User: The target is a carboxymuconolactone decarboxylase family protein from Acinetobacter.

Its sequence: MLEFSHPYDSSIPSFEQVSDQLNALAPGMDHLIKGFVFGQIYTREGLDNQQRILITLSSLVSLGAEKQLNLYINNALNVDVSPRQIIETFVHLIPYIGFPRVLNALTVTQEVFKQRSITAE

The starting design, an 86-residue minibinder: SKEPQYSLKDQQKIQKEVFKEYKELRKKGKFTAEEFADEAFKIIGRVLKKYAKKKEPTEDSFSFVEAIIIFVLLAAESYGEYVRKQ

The predicted pose of the binder on its target:
Amino acid sequence: MLEFSHPYDSSIPSFEQVSDQLNALAPGMDHLIKGFVFGQIYTREGLDNQQRILITLSSLVSLGAEKQLNLYINNALNVDVSPRQIIETFVHLIPYIGFPRVLNALTVTQEVFKQRSITAE
Amino acid sequence: SKEPQYSLKDQQKIQKEVFKEYKELRKKGKFTAEEFADEAFKIIGRVLKKYAKKKEPTEDSFSFVEAIIIFVLLAAESYGEYVRKQ
């Protein structure tokens, strides 16, 4: 449990209270995520999950968020985005965000592929 | 800090377990967004507890907060896929 009771008692937080941790970041974050992200953003028509994941990957590369990128590359592979599609998505970004960000992203990508024993063609 | 850490090497196992649980959750019937999110949050907490390590942060690890943020958003993707296929 990750209540903010830590400042006022000696209890060890429980890992089972994701909502409490979200609300510790900002009041009402739990409800914002459940109602807006789950209820309104991800239920919209027009994009399938593979398209949404490619958009997310592109955003993370642009931000340089390597830990999140690693996690989301694995998610893409889990929903049948091909290794080649991931590579080509990142290559496509070069004219817009430059080589350094993209080369770093491809390095993270190859680490994930190696861990999963994937050889992209 | 003694905050729980998760190894990047375990990340694929964690995601596989979480996704399996999300798929089983969807079989139990219709959920509102809030109901699905509540159950998904329980799944995330339980799975992360299994992989928690008492170690200092490194470049090859991620924190409980980092894990929550990512896996909550992945649950939203799973819910959205379910709703759109109905």

What is the site like?

Model: It is mostly helical. The target offers hydrophobic side chains such as V18, L22, F38 and L71 among polar and charged ones such as K34, K67, N74 and N75. All structures and binding effects here, however believable, are computed rather than measured.

User: Call the best design so far the reference. What does swapping Q to L at position 11 do?

Model: It is predicted to improve binding. In the binder's first helix, Q11 lies against target L71 and hydrogen-bonds to target N74. Leucine keeps only the L71 contact, which probably suits a nonpolar partner, while binder Q12 gains hydrogen bonds to target N70 and Q115. This design becomes the reference.

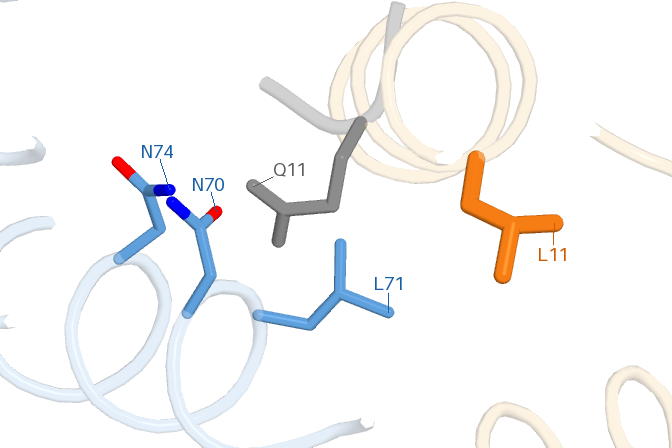
Q to L at position 11 near target N70, L71 and N74, with the old side chain gray, the new one orange and target residues blue. Throughout, dashed lines are the polar contacts of just the one model drawn; the text follows the consensus of the predictions, so the two can differ.

User: What about L to Q at position 11, F to W at 41 and A to T at 76?

Model: Together they are predicted to impair binding severely, so the reference stays. No reliable pose emerges. In the reference, binder L11 meets target L71, F41 sits among target V18, L22, K34 and F38, and A76 faces target F38 and Y42. Lost hydrophobic contact or crowding could be responsible, but no swap is isolated.

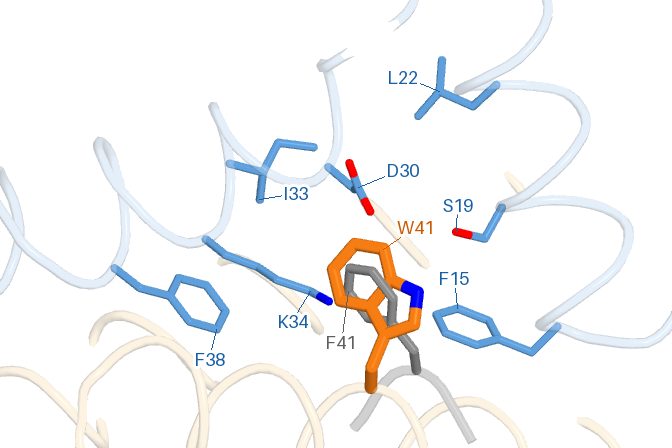
F to W at position 41, with target L22, K34 and F38.

User: And K to F at position 49 with E to Y at 81?

Model: This pair is predicted to improve binding, and both swaps carry forward. Binder K49 only grazes the target, whereas F49 rests on target P7. Binder position 81 trades target N49 for V79 and D80, hydrogen-bonding to D80. Both rings plausibly add packing, and tyrosine removes a negative charge near an aspartate, though their shares cannot be separated.

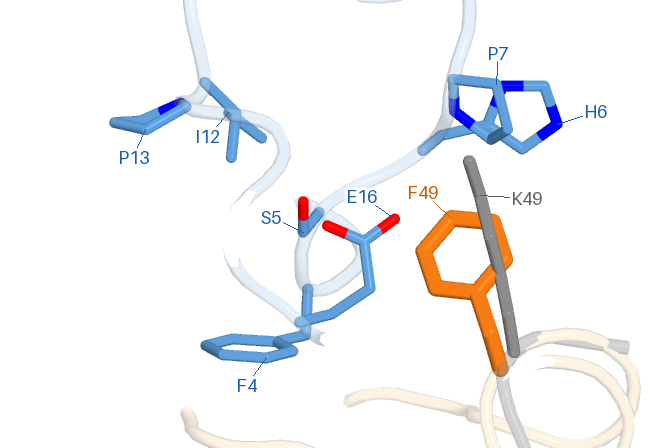
K to F at position 49, with target P7, I12 and P13.

User: How about Q to L at position 12 and L to M at 73?

Model: Predicted binding is essentially unchanged, and the reference holds. Binder position 12 exchanges hydrogen bonds to target N70 and Q115 for contact with L71, while methionine, like leucine, only skims target Y72. Gains and losses may cancel.

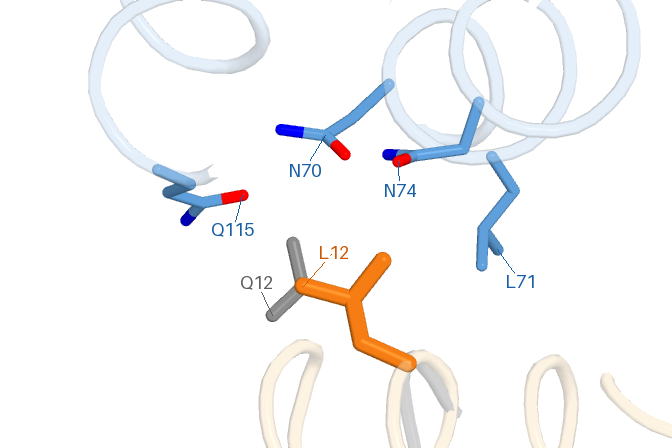
Q to L at position 12, with target N70, L71 and Q115.

User: What happens with A to W at position 75 and S to H at 78?

Model: These swaps are predicted to impair binding greatly, and neither is kept. The design has no dependable placement. In the reference, binder A75 lies against target F38 and binder S78 hydrogen-bonds to target N75, so this part of the third helix may lack room for rings.

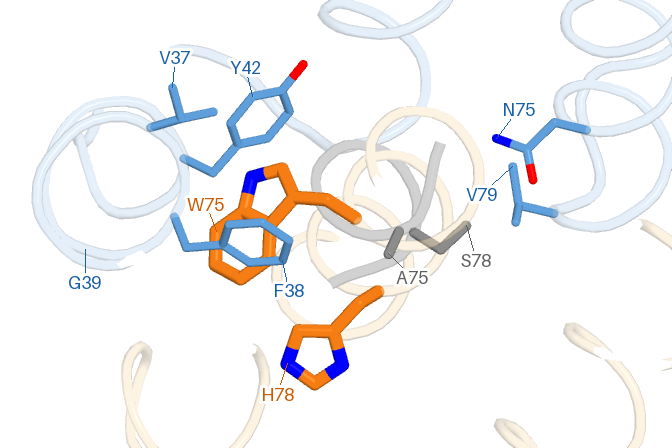
A to W at position 75 and S to H at 78, overlaid on the reference pose near target F38, Y42 and N75.

User: And Q to V at position 15, G to V at 45 and K to F at 54?

Model: The combination is predicted to impair binding sharply and is dropped. Binder Q15 hydrogen-bonds to target N74 and the backbone of L71, which valine's side chain cannot do. Binder V45 reaches target Y8, and position 54 has no lasting contact either way. The lost bonds are a plausible cause, but bulk at 45 could also matter.

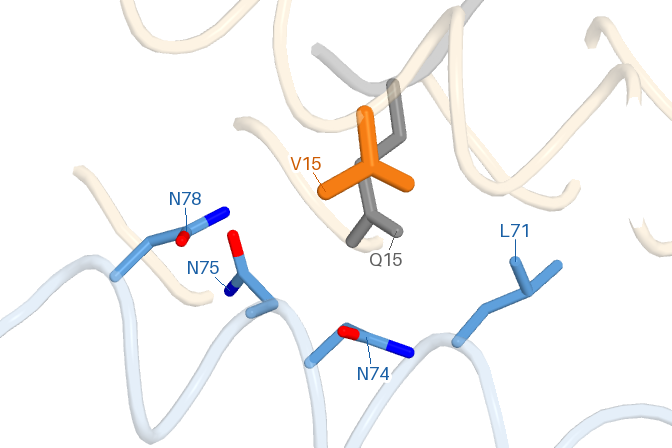
Q to V at position 15, with target L71, N74 and N78.

User: What of E to I at position 34, F to Y at 49 and Y to H at 81?

Model: They are predicted to impair binding, so the reference stands. Binder I34 loosens the contact with target G35, and H81 keeps target V79 but loses D80. Binder Y49 adds a hydrogen bond to the backbone of target P7, apparently without compensating.

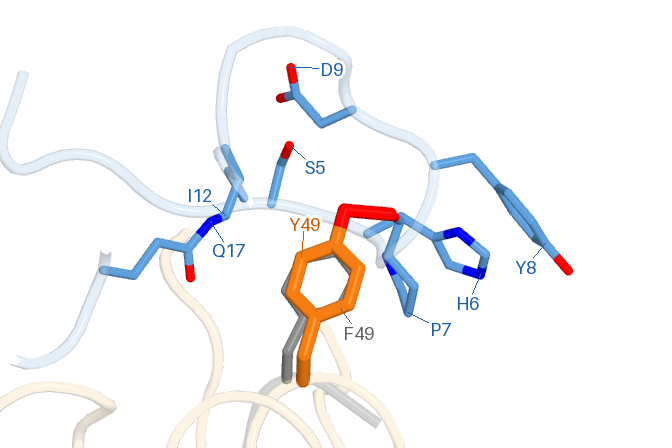
F to Y at position 49, with target P7 and I12.

User: How does I to P at position 70 fare?

Model: Proline is predicted to impair binding and is not adopted. It still meets target Q68 and L71 and adds Y72, so its own contacts do not explain the result. It may distort the binder's third helix, and binder Q15 also loses its hold on target N74.

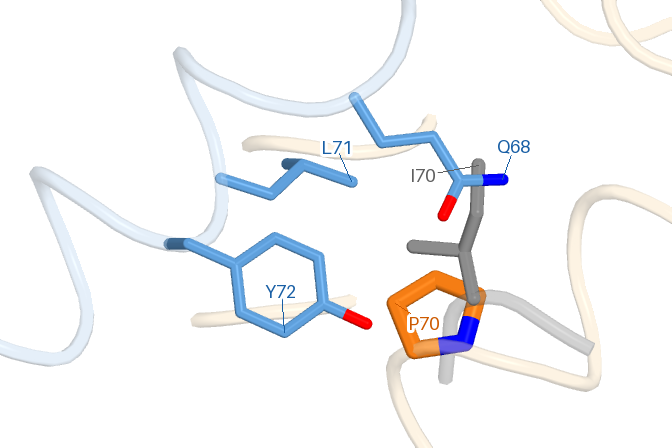
I to P at position 70, with target Q68, L71 and Y72.

User: What about L to Q at position 11 alone?

Model: That reversal is predicted to impair binding severely, and leucine stays. No trustworthy pose remains, suggesting that the hydrophobic contact between binder L11 and target L71 matters. The starting design does dock with glutamine here, so the size of the effect may depend on the surrounding sequence.

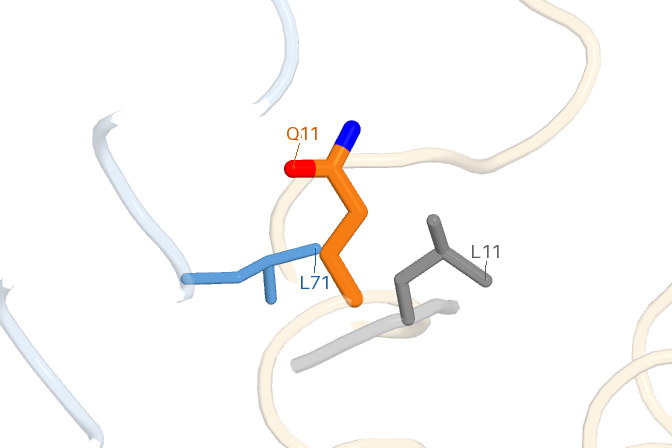
L to Q at position 11, overlaid on the reference pose beside target L71.

User: And D to P at position 38, F to Q at 64 and E to H at 77?

Model: This set is predicted to impair binding heavily and is discarded. Its pose is uncertain. In the reference, binder D38 forms a salt bridge with target K34, F64 touches target Q21, and E77 lies by target Y42 and I53 while hydrogen-bonding to T56. Any of these could be disrupted, and proline may also bend the second helix.

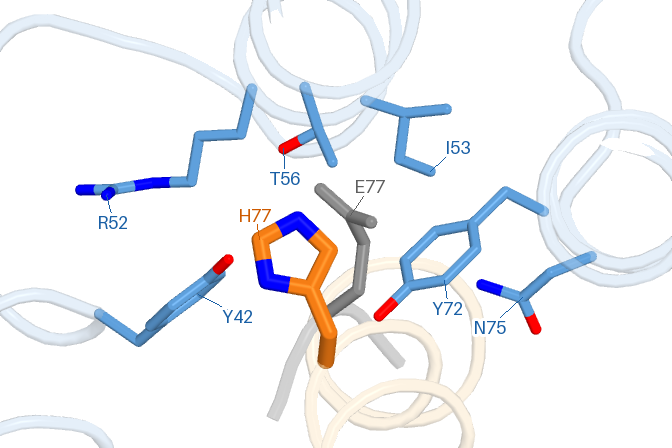
E to H at position 77, overlaid on the reference pose near target Y42, I53 and T56.

User: What does V to I at position 72 do?

Model: It leaves predicted binding about level, so valine remains. Binder V72 touches target I33, whereas isoleucine reaches target V18, L22 and F38. Binder I68 meanwhile loses target L22, so packing may simply be redistributed.

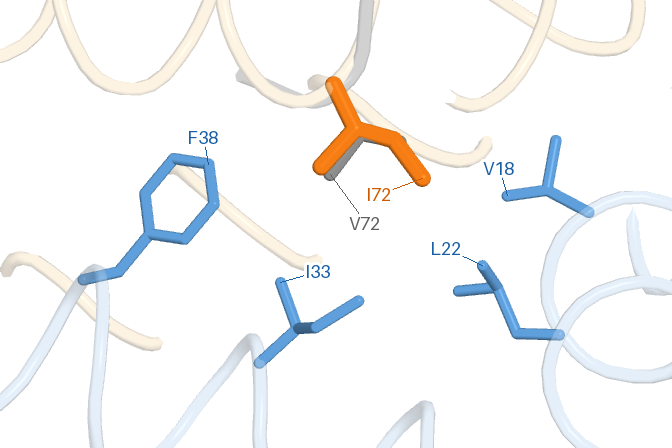
V to I at position 72, with target V18, L22, I33 and F38.

User: How about P to I at position 4, K to P at 54 and L to H at 73?

Model: These swaps are predicted to improve binding, making this the reference. Where binder L73 only brushes target Y72, histidine lies against it and forms a hydrogen bond. Binder E77 also gains a hydrogen bond to target Y42. In the binder's loops, I4 grazes target F15 and P54 makes no stable contact. A polar ring suits tyrosine, so H73 is the likeliest contributor, but it is not tested alone.

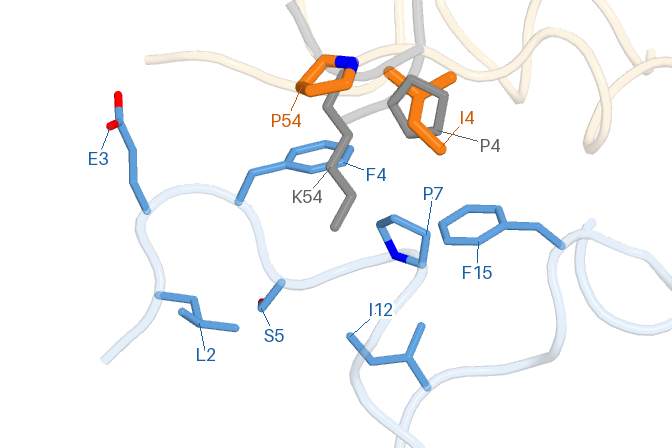
K to P at position 54 and P to I at 4, with target F4, P7, I12 and F15.

User: And E to P at position 34, F to V at 41 and E to R at 59?

Model: They are predicted to impair binding strongly, and none is retained. Binder V41 touches target F15 and K34 but gives up V18, L22 and F38, probably being too small to span that patch. Binder P34 loses target G35, while position 59 stays at the fringe of target K67.

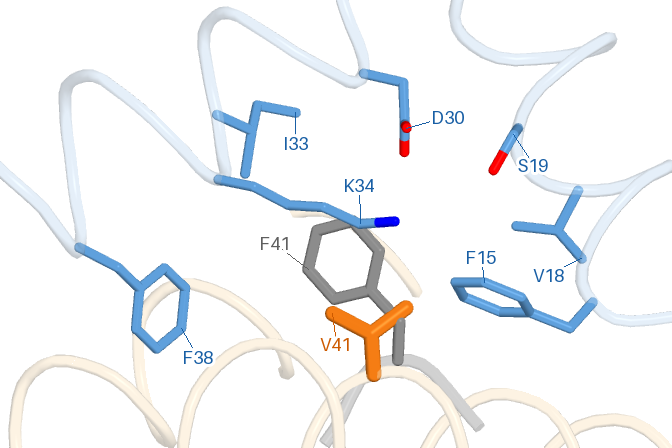
F to V at position 41, with target F15, V18, K34 and F38.

User: What follows from I to Y at position 4, Q to N at 12 and F to K at 49?

Model: The trio is predicted to impair binding greatly, leaving the reference in place. The shorter binder N12 loses the hydrogen bond to target N70. Binder F49, by now against target F15 and E16, gives way to a lysine touching target I12, and Y4 makes only glancing contact. The whole binder shifts, making the cause hard to assign.

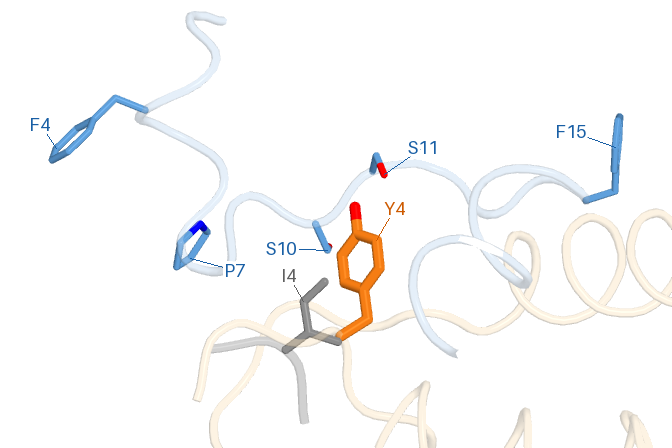
I to Y at position 4, with target P7, S11 and F15.

User: What about L to H at position 8 and F to Q at 19?

Model: This pair is predicted to impair binding and is set aside. Binder H8 hydrogen-bonds to the backbone of target K67 but loses leucine's packing with target N70 and L71. Binder Q19 keeps contact with target N78 and adds a hydrogen bond. The new bonds seem not to repay the lost hydrophobic surface.

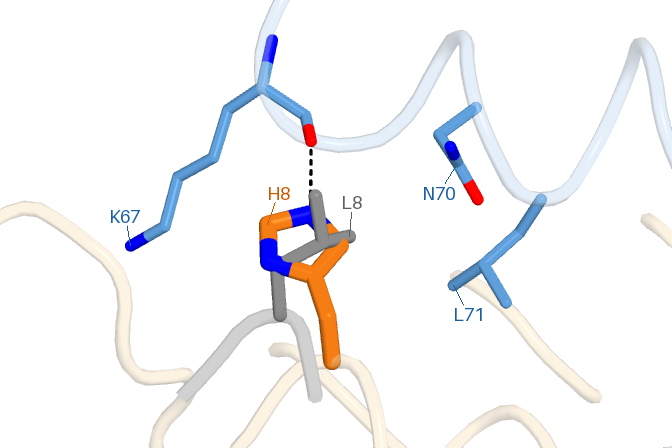
L to H at position 8, with target K67, N70 and L71.

User: And G to H at position 45, Y to W at 81 and Q to T at 86?

Model: Those are predicted to impair binding severely and are not carried forward. Binder H45 presses on target F15, the pose moves, and binder F41 loses target V18 and L22. Binder W81 meets target N49 and V79 but lacks the bond to D80, while position 86 still has no steady partner. Crowding at 45 or the lost bond could be to blame.

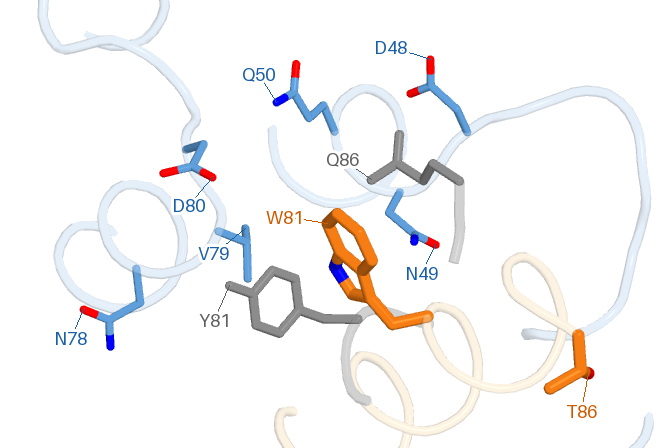
Y to W at position 81 and Q to T at 86, with target N49, V79 and D80.

User: Which design is best overall?

Model: The one carrying I4, L11, F49, P54, H73 and Y81, which together are predicted to improve binding greatly over the start.

Its sequence: SKEIQYSLKDLQKIQKEVFKEYKELRKKGKFTAEEFADEAFKIIGRVLFKYAKPKEPTEDSFSFVEAIIIFVHLAAESYGYYVRKQ

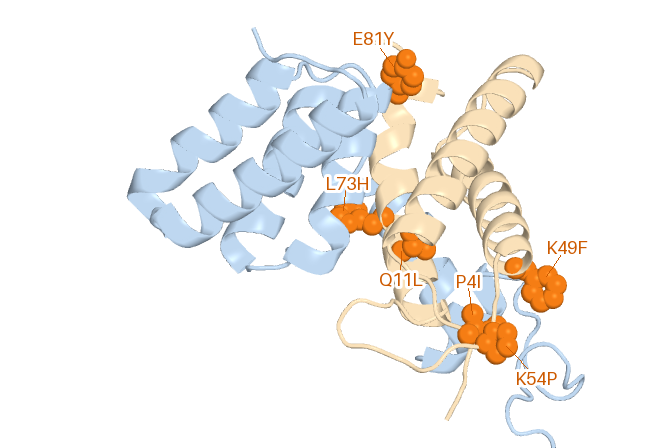
The whole final complex, with the target pale blue, the binder pale orange and side chains that differ from the start as orange spheres.

User: What does this target want from a binder?

Model: The predictions favor hydrophobic cover for target L71, from leucines at binder positions 11 and 8, and a phenylalanine at 41 spanning target V18, L22 and F38. Of these, only L11 is supported by isolated swaps.

Around that core, they favor binder Q12 and Q15 bonding to target N70 and N74, acidic D38 and E66 facing target K34 and K67, and E77 bonding to target Y42 and T56. Rings appear useful at binder 49 near target F15, at 73 as histidine against target Y72, and at 81 as tyrosine reaching target D80.

They disfavor bulk at binder 45, 75 and 78, prolines at helical positions 34, 38 and 70, and trading hydrophobic contact for extra hydrogen bonds, though most of these cautions rest on combined swaps.